# Design review: a minibinder for D-aminoacyl-tRNA deacylase

The target is D-aminoacyl-tRNA deacylase from Alteromonas mediterranea.

Target sequence: MIGLIQRVSEANVTVAGEVIGEIGKGMLVLLGVEKEDGDAEIEKLANKLCRYRMFSDEDGKMNLNIEQVGGEILVVSQFTLVADTQKGNRPGFSRGATPEHGEAIYKKFVHALRAKGMAVSTGEFGADMQVGLVNDGPVTFHFNV

Starting binder, 74 residues: GKVLSKEDLEKFFIAAKIALDIAKPGDEVSLPINEPVEYEDDDTTVFTFDVNGRKVTVYFIDDGKKKSIYYEIS

This is the structural model for those sequences.
């Protein structure tokens, strides 16, 4: 399971010119669901996001997590197809999730964050989405669990 | 739907991280989620992001012997 996290002062998701999800101060999470992802990967990433100290305290040090600052989370799913038709020499080369699996894991991940008390906004799975954000410092993390 | 292959998903996340790392505090960033990938010739995969009104273009080149990553800001 892949998470690319950006600290933001605001972020939104637009579909056909309409804002369908938005947050203020918090984090944007670009989520990549892989074929073998399940409940273990969901809990690992959700726990990391909630605990990770990426917000500044009164002294300007990154000592606070998202809960401590009352931040919001915008979750946007980027999913994969299974097949690469060009390999031909290694069974199981493709590791992408099906759309059905990708959506199921994405929904479970959003639920896991909300169950931890996080304010979570989402895009629309499989839609033609445009993500806009205002960068809140060069605070970007890549997790692969 | 319009989705990335496994390989292109990994490249997308690398490219998106490069664009986000270039952004300064207060910069507006725009990330296309659907069809974020383009192909230049048989060996080159390209991603383009908007960072504060400028294009960050990330190139993944695989000529069968070497794999390289290059980006430009325009």
């Amino acid at each position: 399971m892949i998470g690319l996290i950006q600290r933001v002062s605001e972020a939104n998701v637009t579909v056909a010119g309409e804002v369908i999800g938005e947050i203020g101060k918090g984090m944007l999470v670009l989520l990549g669901v892989e074929k073998e992802d399940g409940d273990a990967e969901i809990e690992k990433l959700a726990n990391k996001l909630c605990r990770y100290r990426m917000f500044s305290d009164e002294d300007g040090k990154m000592n606070l997590n998202i809960e401590q600052v009352g931040g919001e989370i915008l979750v946007v799913s980027q999913f994969t197809l299974v097949a690469d038709t060009q390999k031909g020499n290694r069974p199981g080369f493709s590791r992408g999730a099906t759309p059905e699996h990708g959506e199921a894991i994405y929904k479970k991940f959003v639920h896991a964050l909300r169950a931890k008390g996080m304010a979570v906004s989402t895009g629309e799975f499989g839609a033609d989405m445009q993500v806009g954000l205002v960068n809140d410092g060069p605070v970007t993390f890549h997790f692969n669990v | 739907g319009k989705v990335l292959s496994k390989e292109d998903l990994e490249k997308f996340f690398i490219a998106a991280k490069i664009a986000l790392d270039i952004a300064k505090p207060g910069d507006e960033v725009s990330l296309p989620i659907n069809e974020p990938v383009e192909y230049e010739d048989d060996d080159t995969t390209v991603f383009t992001f908007d960072v504060n009104g400028r294009k960050v273009t990330v190139y993944f080149i695989d000529d069968g012997k070497k794999k390289s990553i290059y980006y430009e800001i325009s």

All structures and binding outcomes here are predictions from modeled interfaces, not measurements.

## Round 1

The substitution p.Asp8Glu affects a binder helix residue with no stable target contact. The binding outlook is likely neutral. Glu8 also stays clear of the target, which probably explains the tolerance. The starting design remains the baseline.

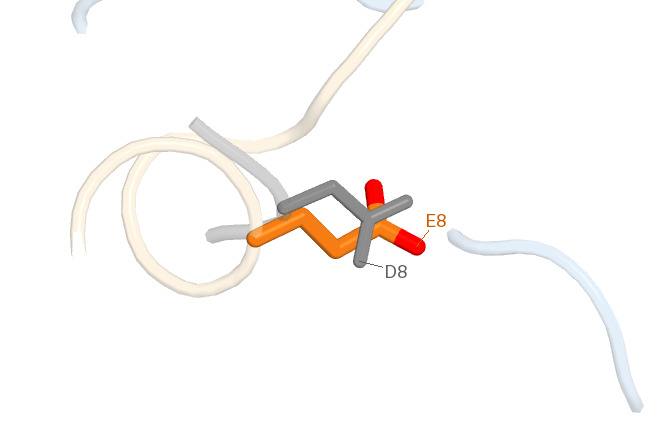
Binder p.Asp8Glu, with no target residue close enough to draw; close-ups show old side chains gray, new ones orange and target residues blue. Throughout, dashed lines are the polar contacts of just the one model drawn; only those that persist from model to model count as bonds in the text.

## Round 2

In the binder's second strand, p.Val29Asp replaces a valine that meets target Leu133 through both backbone hydrogen bonding and side-chain packing. Against the target, this makes for a much worse predicted binder. No reliable bound structure emerges. Aspartate is a poor strand former, and its charge probably sits badly against leucine. The baseline stands.

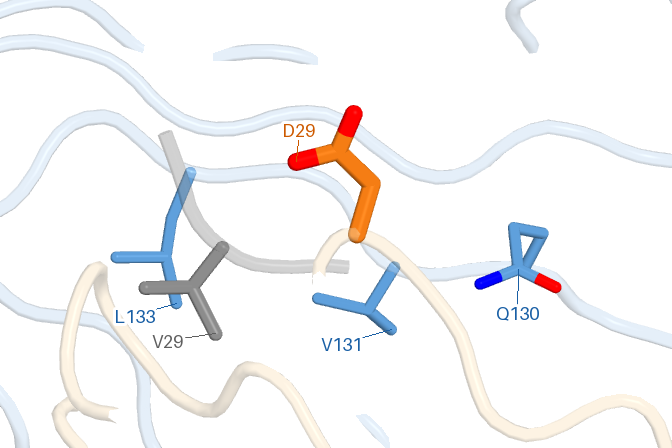
Binder p.Val29Asp laid onto the earlier pose, with target Gln130, Val131 and Leu133.

## Round 3

The binder helix takes p.Leu9Asn, p.Phe12Ile and p.Leu20Ile. Leu9 touches target Gln78 and Thr80; Phe12, target Leu30 and Gln78; and Leu20, target Leu4, Gln6, Leu133 and Thr140.

Should these substitutions be made, recognition is expected to deteriorate sharply. The model cannot place the variant with confidence. A polar residue and two beta-branched ones may disrupt the helix's hydrophobic face, though their effects cannot be separated. None is kept.

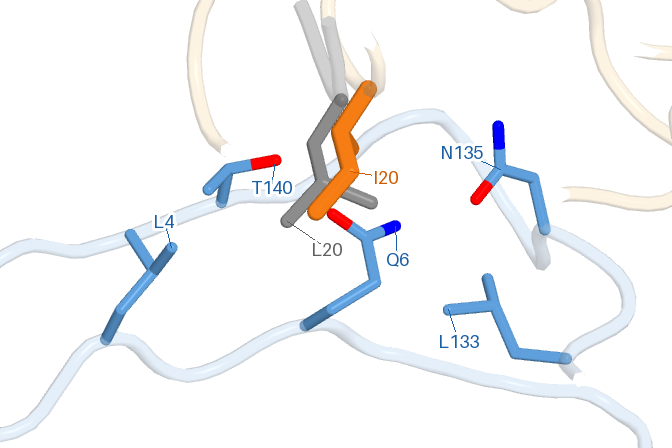
Binder p.Leu20Ile with target Leu4, Gln6, Leu133, Asn135 and Thr140.

## Round 4

This round combines p.Leu4Ile, p.Phe12Trp and p.Glu28His. Binder Leu4, in the first strand, touches target Gln78 and pairs backbones with target Leu81. Binder Phe12 rests against target Leu30 and Gln78, while binder Glu28 grazes target Leu133 and Val134.

Predicted binding improves greatly, and this becomes the baseline. Ile4 now contacts target Phe79 and pairs with both Leu81 and Ala83. Trp12 keeps the same partners, His28 settles against target Val134, and binder Lys2 gains hydrogen bonds to target Thr80 and Leu81. A better-seated first strand is a plausible cause, but no single substitution can claim it.

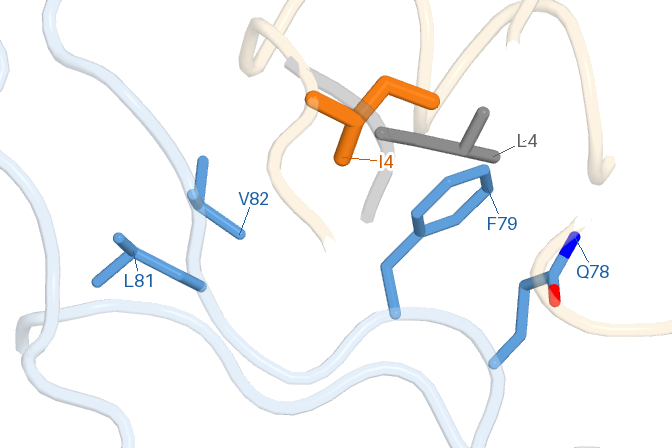
Binder p.Leu4Ile with target Gln78, Phe79, Leu81 and Val82.

## Round 5

The binder takes p.Ala16Gly, p.Lys17Met and p.Ala23Gly. In its helix, Ala16 brushes target Leu4, and Lys17 lies against target Leu4 and His142. Its loop residue Ala23 touches and hydrogen-bonds to target Asn135.

The result is likely a far poorer binder than the baseline, which stays. Gly16 has no steady contact, Met17 shifts to target Thr140, and Gly23 loses the Asn135 bond. The glycines may loosen the helix and its exit loop.

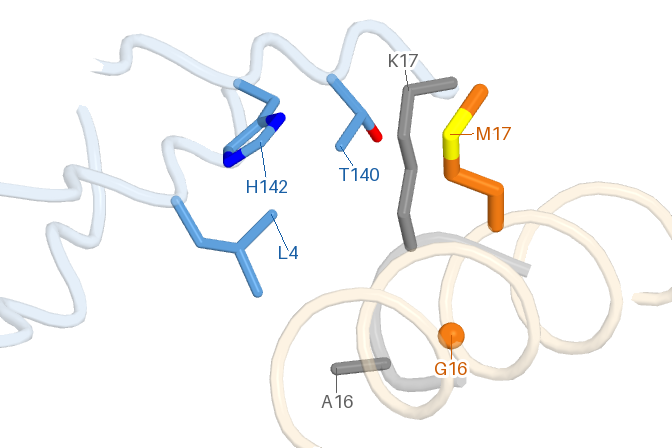
Binder p.Lys17Met and p.Ala16Gly with target Leu4, Thr140 and His142.

## Round 6

Here p.Ala16Ile alters the binder's light contact with target Leu4, and p.Val29Ala alters its strand partner for target Leu133. The binding outlook is likely negative, so both are dropped.

Ile16 meets target Leu4 more fully, and Ala29 retains both kinds of contact with Leu133. Binder Lys2 loses its pairing with target Leu81, but the local contacts do not explain the decline.

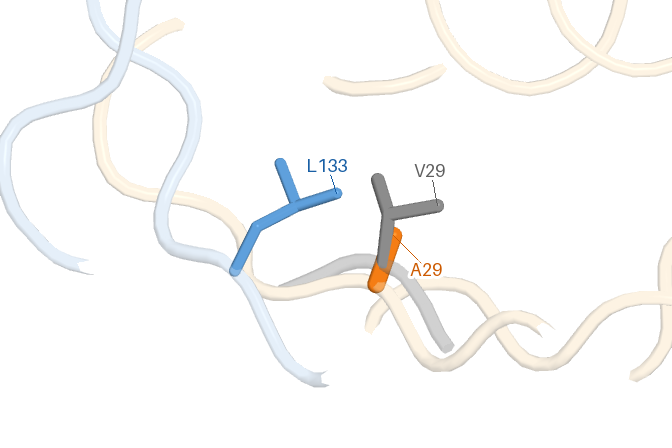
Binder p.Val29Ala with target Leu133.

## Round 7

The substitutions are p.Ile4Met, p.Trp12Phe and p.His28Lys. Binder Ile4 engages target Phe79, Leu81 and Ala83; Trp12 contacts target Leu30 and Gln78; and His28 contacts target Val134.

Together they make for a much worse predicted binder, and the baseline holds. Met4 touches target Gln78 in place of Phe79 and loses the Ala83 pairing. Phe12 keeps the same partners, Lys28 only skims the target, and binder Lys2 loses its hydrogen bonds. The first strand seems to slip back toward its starting arrangement.

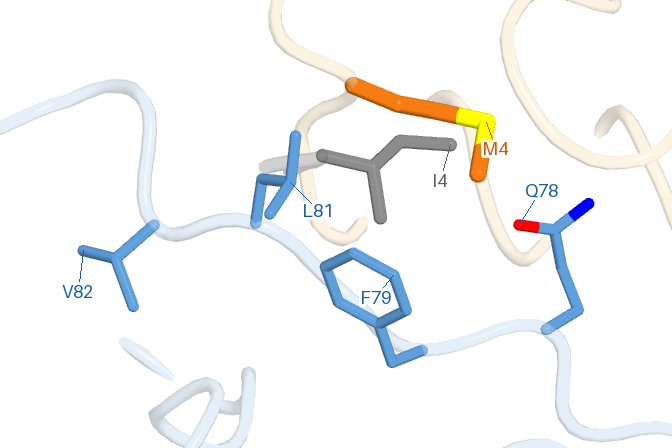
Binder p.Ile4Met with target Gln78, Phe79, Leu81 and Val82.

## Round 8

Two starting residues return with p.Ile4Leu and p.Trp12Phe. They replace the binder's strand contact with target Phe79, Leu81 and Ala83 and its helix contact with target Leu30 and Gln78.

Should both be made, recognition is predicted to deteriorate markedly, so neither is kept. Leu4 moves to target Gln78 and Thr80 without backbone pairing, and binder Lys2 again lets go, while Phe12 keeps the same partners. Since His28 is still present, it appears insufficient by itself for the gain in round 4.

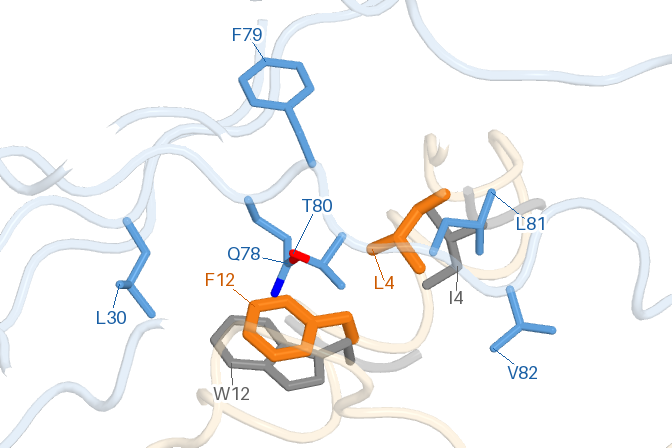
Binder p.Ile4Leu and p.Trp12Phe with target Leu30, Gln78, Phe79, Thr80, Leu81 and Val82.

## Round 9

This round joins p.Ile4Leu, p.Glu7Lys and p.Phe13Val. Binder Ile4 holds target Phe79, Leu81 and Ala83, and Glu7 has no steady partner. Binder Phe13 reaches from the helix across target Ile2, Leu4, Leu30, Leu31, Gly32 and Gln78.

Modeled binding deteriorates steeply, and the baseline stays. Leu4 keeps target Phe79 but loses its backbone pairing, Lys7 stays free, and Val13 reaches only target His142. Valine is probably too small for this hydrophobic patch, although the change at binder position 4 may share the blame.

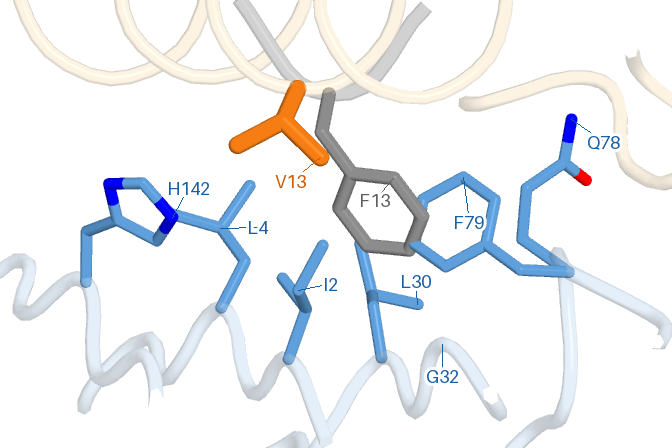
Binder p.Phe13Val with target Ile2, Leu4, Leu30, Gly32, Gln78, Phe79 and His142.

## Round 10

With p.Asp27Ala, the binder changes a second-strand residue whose backbone pairs with target Asn135. This is likely a poorer binder than the baseline and is set aside. Ala27 keeps the pairing, while binder Phe13 loses target Gln78. The contacts offer no clear cause; aspartate may help shape the binder's adjoining turn.

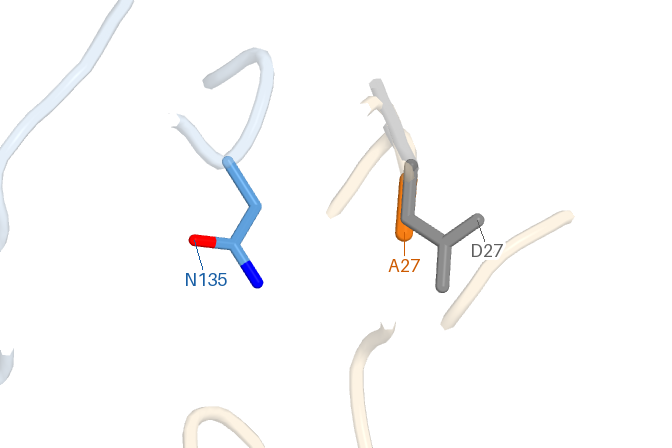
Binder p.Asp27Ala with target Asn135.

## Round 11

The substitution p.Asn34Phe falls in a binder loop. The asparagine side chain hydrogen-bonds to the backbone of target Phe79 and Ala127, and its own backbone bonds to target Gln78.

The binding outlook is likely strongly negative, leaving the baseline unchanged. Phe34 leans on target Gln78 and Phe79 without those bonds, and binder Lys2 and Ile4 lose their pairing with target Leu81. A nonpolar ring probably leaves the target's backbone groups unsatisfied.

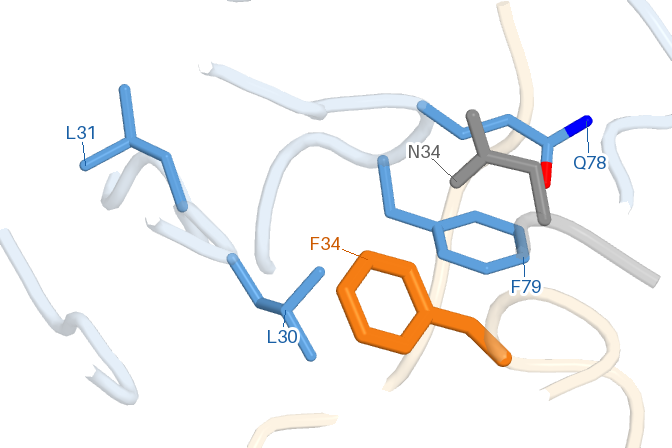
Binder p.Asn34Phe, with the old binder laid onto the new pose, beside target Leu30, Leu31, Gln78 and Phe79.

## Round 12

Here p.Val3Tyr accompanies p.Trp12Phe. Binder Val3, in the first strand, touches target Leu81, while Trp12 touches target Leu30 and Gln78. The pair makes for a better predicted binder and becomes the baseline.

Tyr3 pairs backbones with target Val82 and lies against target Asp84, Phe93 and Arg95. Binder Ile4 and Lys6 gain backbone bonds to target Gly96 and Ser94, respectively, as binder Lys2 gives up its earlier bonds. Phe12 keeps the same partners. The tyrosine plausibly draws in this target loop, though it is not tested alone. Tryptophan at binder position 12 is evidently dispensable here.

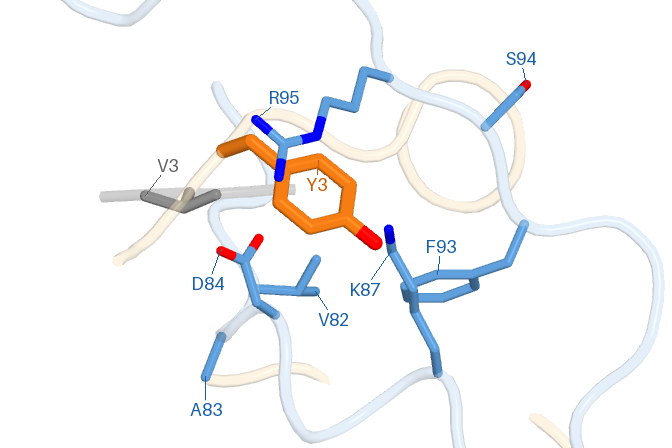
Binder p.Val3Tyr, with the old binder laid onto the new pose, beside target Val82, Ala83, Asp84, Lys87, Phe93, Ser94 and Arg95.

## Round 13

The binder takes p.Lys24Thr, p.Ile33Leu and p.Thr45Gln. Its loop residue Lys24 grazes target Asn135. Ile33, in its second strand, nestles among target Leu30, Val76, Gln78, Met129 and Val131, pairing backbones with Met129. Thr45, in its third strand, hydrogen-bonds to target Arg90.

Should these be made, recognition is expected to deteriorate, so the baseline stands. Thr24 gains a backbone bond to target Asn135, but Leu33 loses Gln78, Gln45 loses Arg90, and binder Tyr3 leaves target Asp84. These losses may outweigh the added bond.

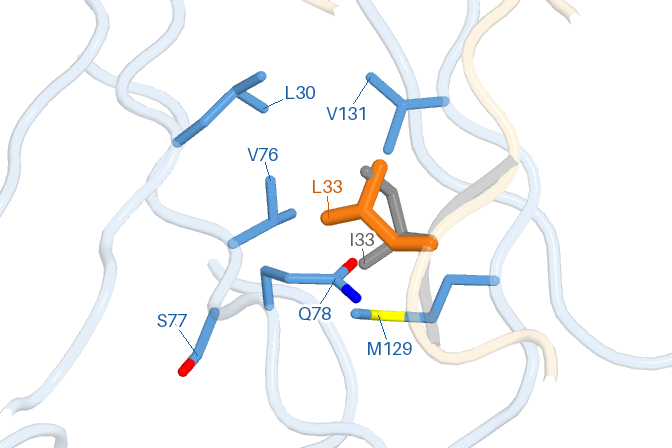
Binder p.Ile33Leu with target Leu30, Val76, Ser77, Gln78, Met129 and Val131.

## Round 14

The substitution p.Ile4Gln replaces a binder residue that touches target Phe79 and pairs backbones with target Gly96. Predicted binding improves, giving a new baseline.

Gln4 keeps both interactions and adds side-chain hydrogen bonds to the backbone of target Val33, Phe79 and Ala97. Binder Tyr39 also reaches target Gln86. The amide likely satisfies polar groups that isoleucine, leucine and methionine cannot.

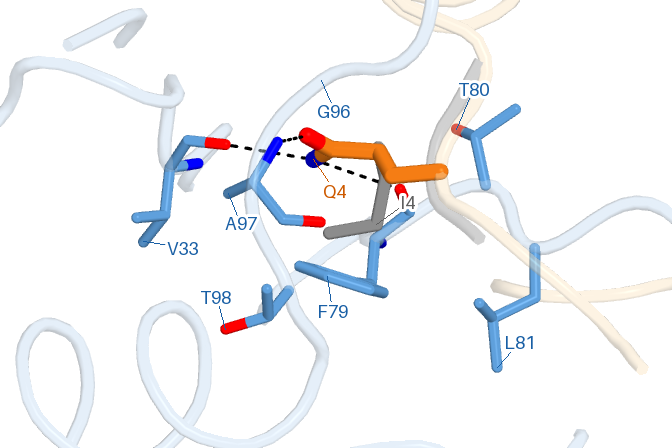
Binder p.Ile4Gln with target Val33, Phe79, Thr80, Leu81, Gly96, Ala97 and Thr98.

## Round 15

This round pairs p.Lys2Arg with p.Leu31Ile. Binder Lys2 lies along target Leu81 and Val82, and binder Leu31 pairs backbones with target Val131. The variant is likely on par with the baseline and is not adopted.

Arg2 extends to target Ala83. Ile31 keeps the pairing and picks up target Leu30, which binder Ile33 loses, so the packing may simply be redistributed.

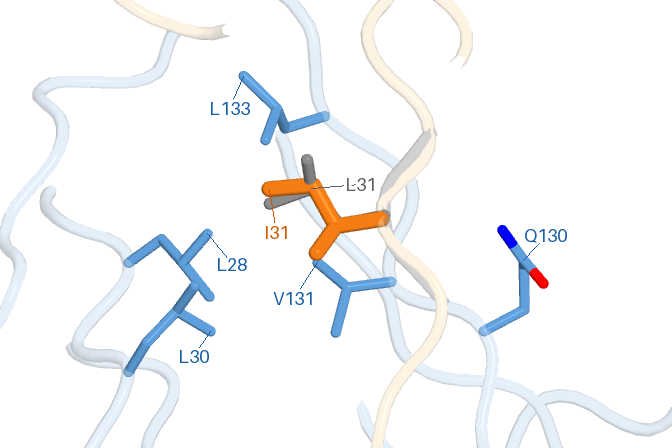
Binder p.Leu31Ile with target Leu28, Leu30, Gln130, Val131 and Leu133.

## Round 16

The substitutions are p.Gln4Met and p.Ile33Met. Binder Gln4 bonds to the target backbone at Val33, Phe79, Gly96 and Ala97, while binder Ile33 sits among target Leu30, Val76, Gln78, Met129 and Val131.

The binding outlook is likely negative, and neither is kept. Met33 retains all those partners. Met4 touches target Phe79 and Thr80 and still pairs with Gly96, but the side-chain hydrogen bonds disappear. That is the likelier cause, consistent with round 14.

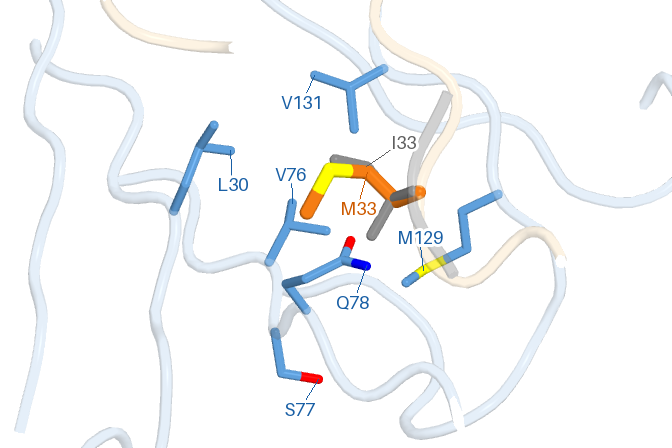
Binder p.Ile33Met with target Leu30, Val76, Ser77, Gln78, Met129 and Val131.

## Round 17

In the loop after the binder helix, p.Pro25Gly replaces a proline resting against target Gly137. This makes for a worse predicted binder, so the baseline stays. Gly25 only brushes target Asn135 and Gly137, and more distant contacts with target Gln86, Lys87 and Arg90 are lost. Proline probably supplies both a packing surface and a rigid turn.

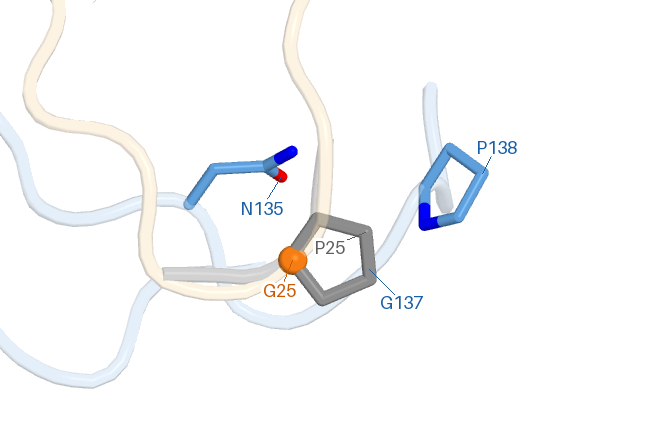
Binder p.Pro25Gly with target Asn135, Gly137 and Pro138.

## Round 18

On its own, p.Lys2Arg changes the binder residue lying along target Leu81 and Val82. Recognition is expected to continue essentially unaltered, and the baseline is retained. Arg2 adds contact with target Ala83 and a hydrogen bond to the Leu81 backbone, while binder Tyr3 loses its packing against target Val82. Either long basic side chain seems adequate.

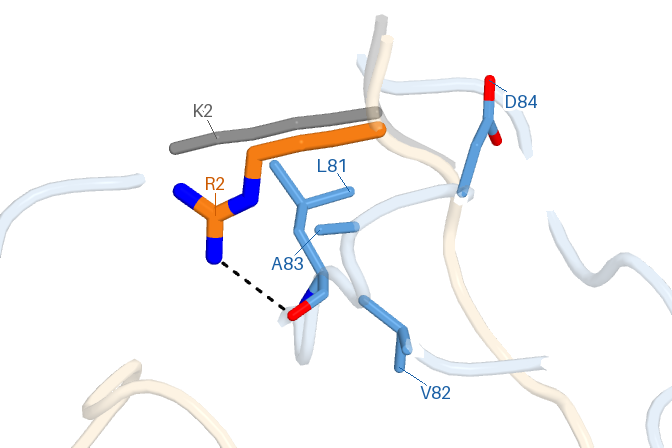
Binder p.Lys2Arg with target Leu81, Val82, Ala83 and Asp84.

## What this target wants from a binder

The best design comes from round 14 and carries p.Val3Tyr, p.Leu4Gln and p.Glu28His relative to the start. It is predicted to bind far better, with a confidently modeled interface.

Final binder: GKYQSKEDLEKFFIAAKIALDIAKPGDHVSLPINEPVEYEDDDTTVFTFDVNGRKVTVYFIDDGKKKSIYYEIS

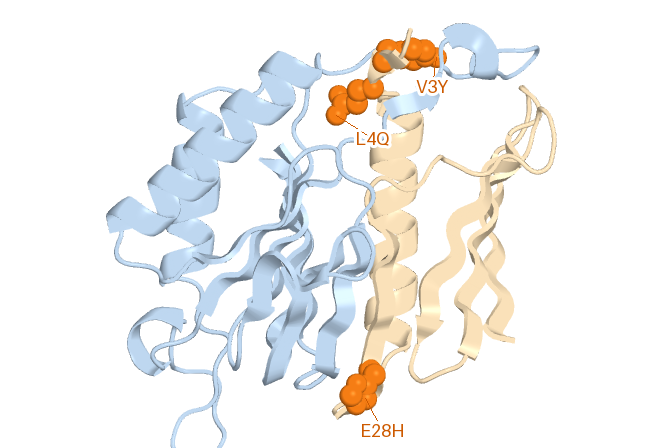
The whole final complex, with the target pale blue, the binder pale orange and side chains that differ from the start as orange spheres.

The predictions favor a binder that pairs backbones with the target at two sites. Its first strand runs beside target Thr80 to Asp84 and the Ser94 to Gly96 loop, with an aromatic tyrosine at binder position 3 and a hydrogen-bonding glutamine at 4. Its second strand follows target Met129 to Asn135, with hydrophobic, beta-branched Val29 and Ile33 among the favored residues, although Ile33 is never varied alone.

The binder helix covers the patch around target Leu4, Leu30 and Gln78. Here the predictions favor keeping aromatics at binder positions 12 and 13 and leucines at 9 and 20, on evidence from combined substitutions. Single substitutions support the binder's rigid Pro25, its Asp27 and the amide of its Asn34. Binder positions 2 and 8 tolerate the conservative swaps tried.

The predictions argue against an acidic residue at binder position 29, glycines in the helix or the following loop, and nonpolar replacements for binder Gln4 or Asn34, whose amides bond to the target's backbone.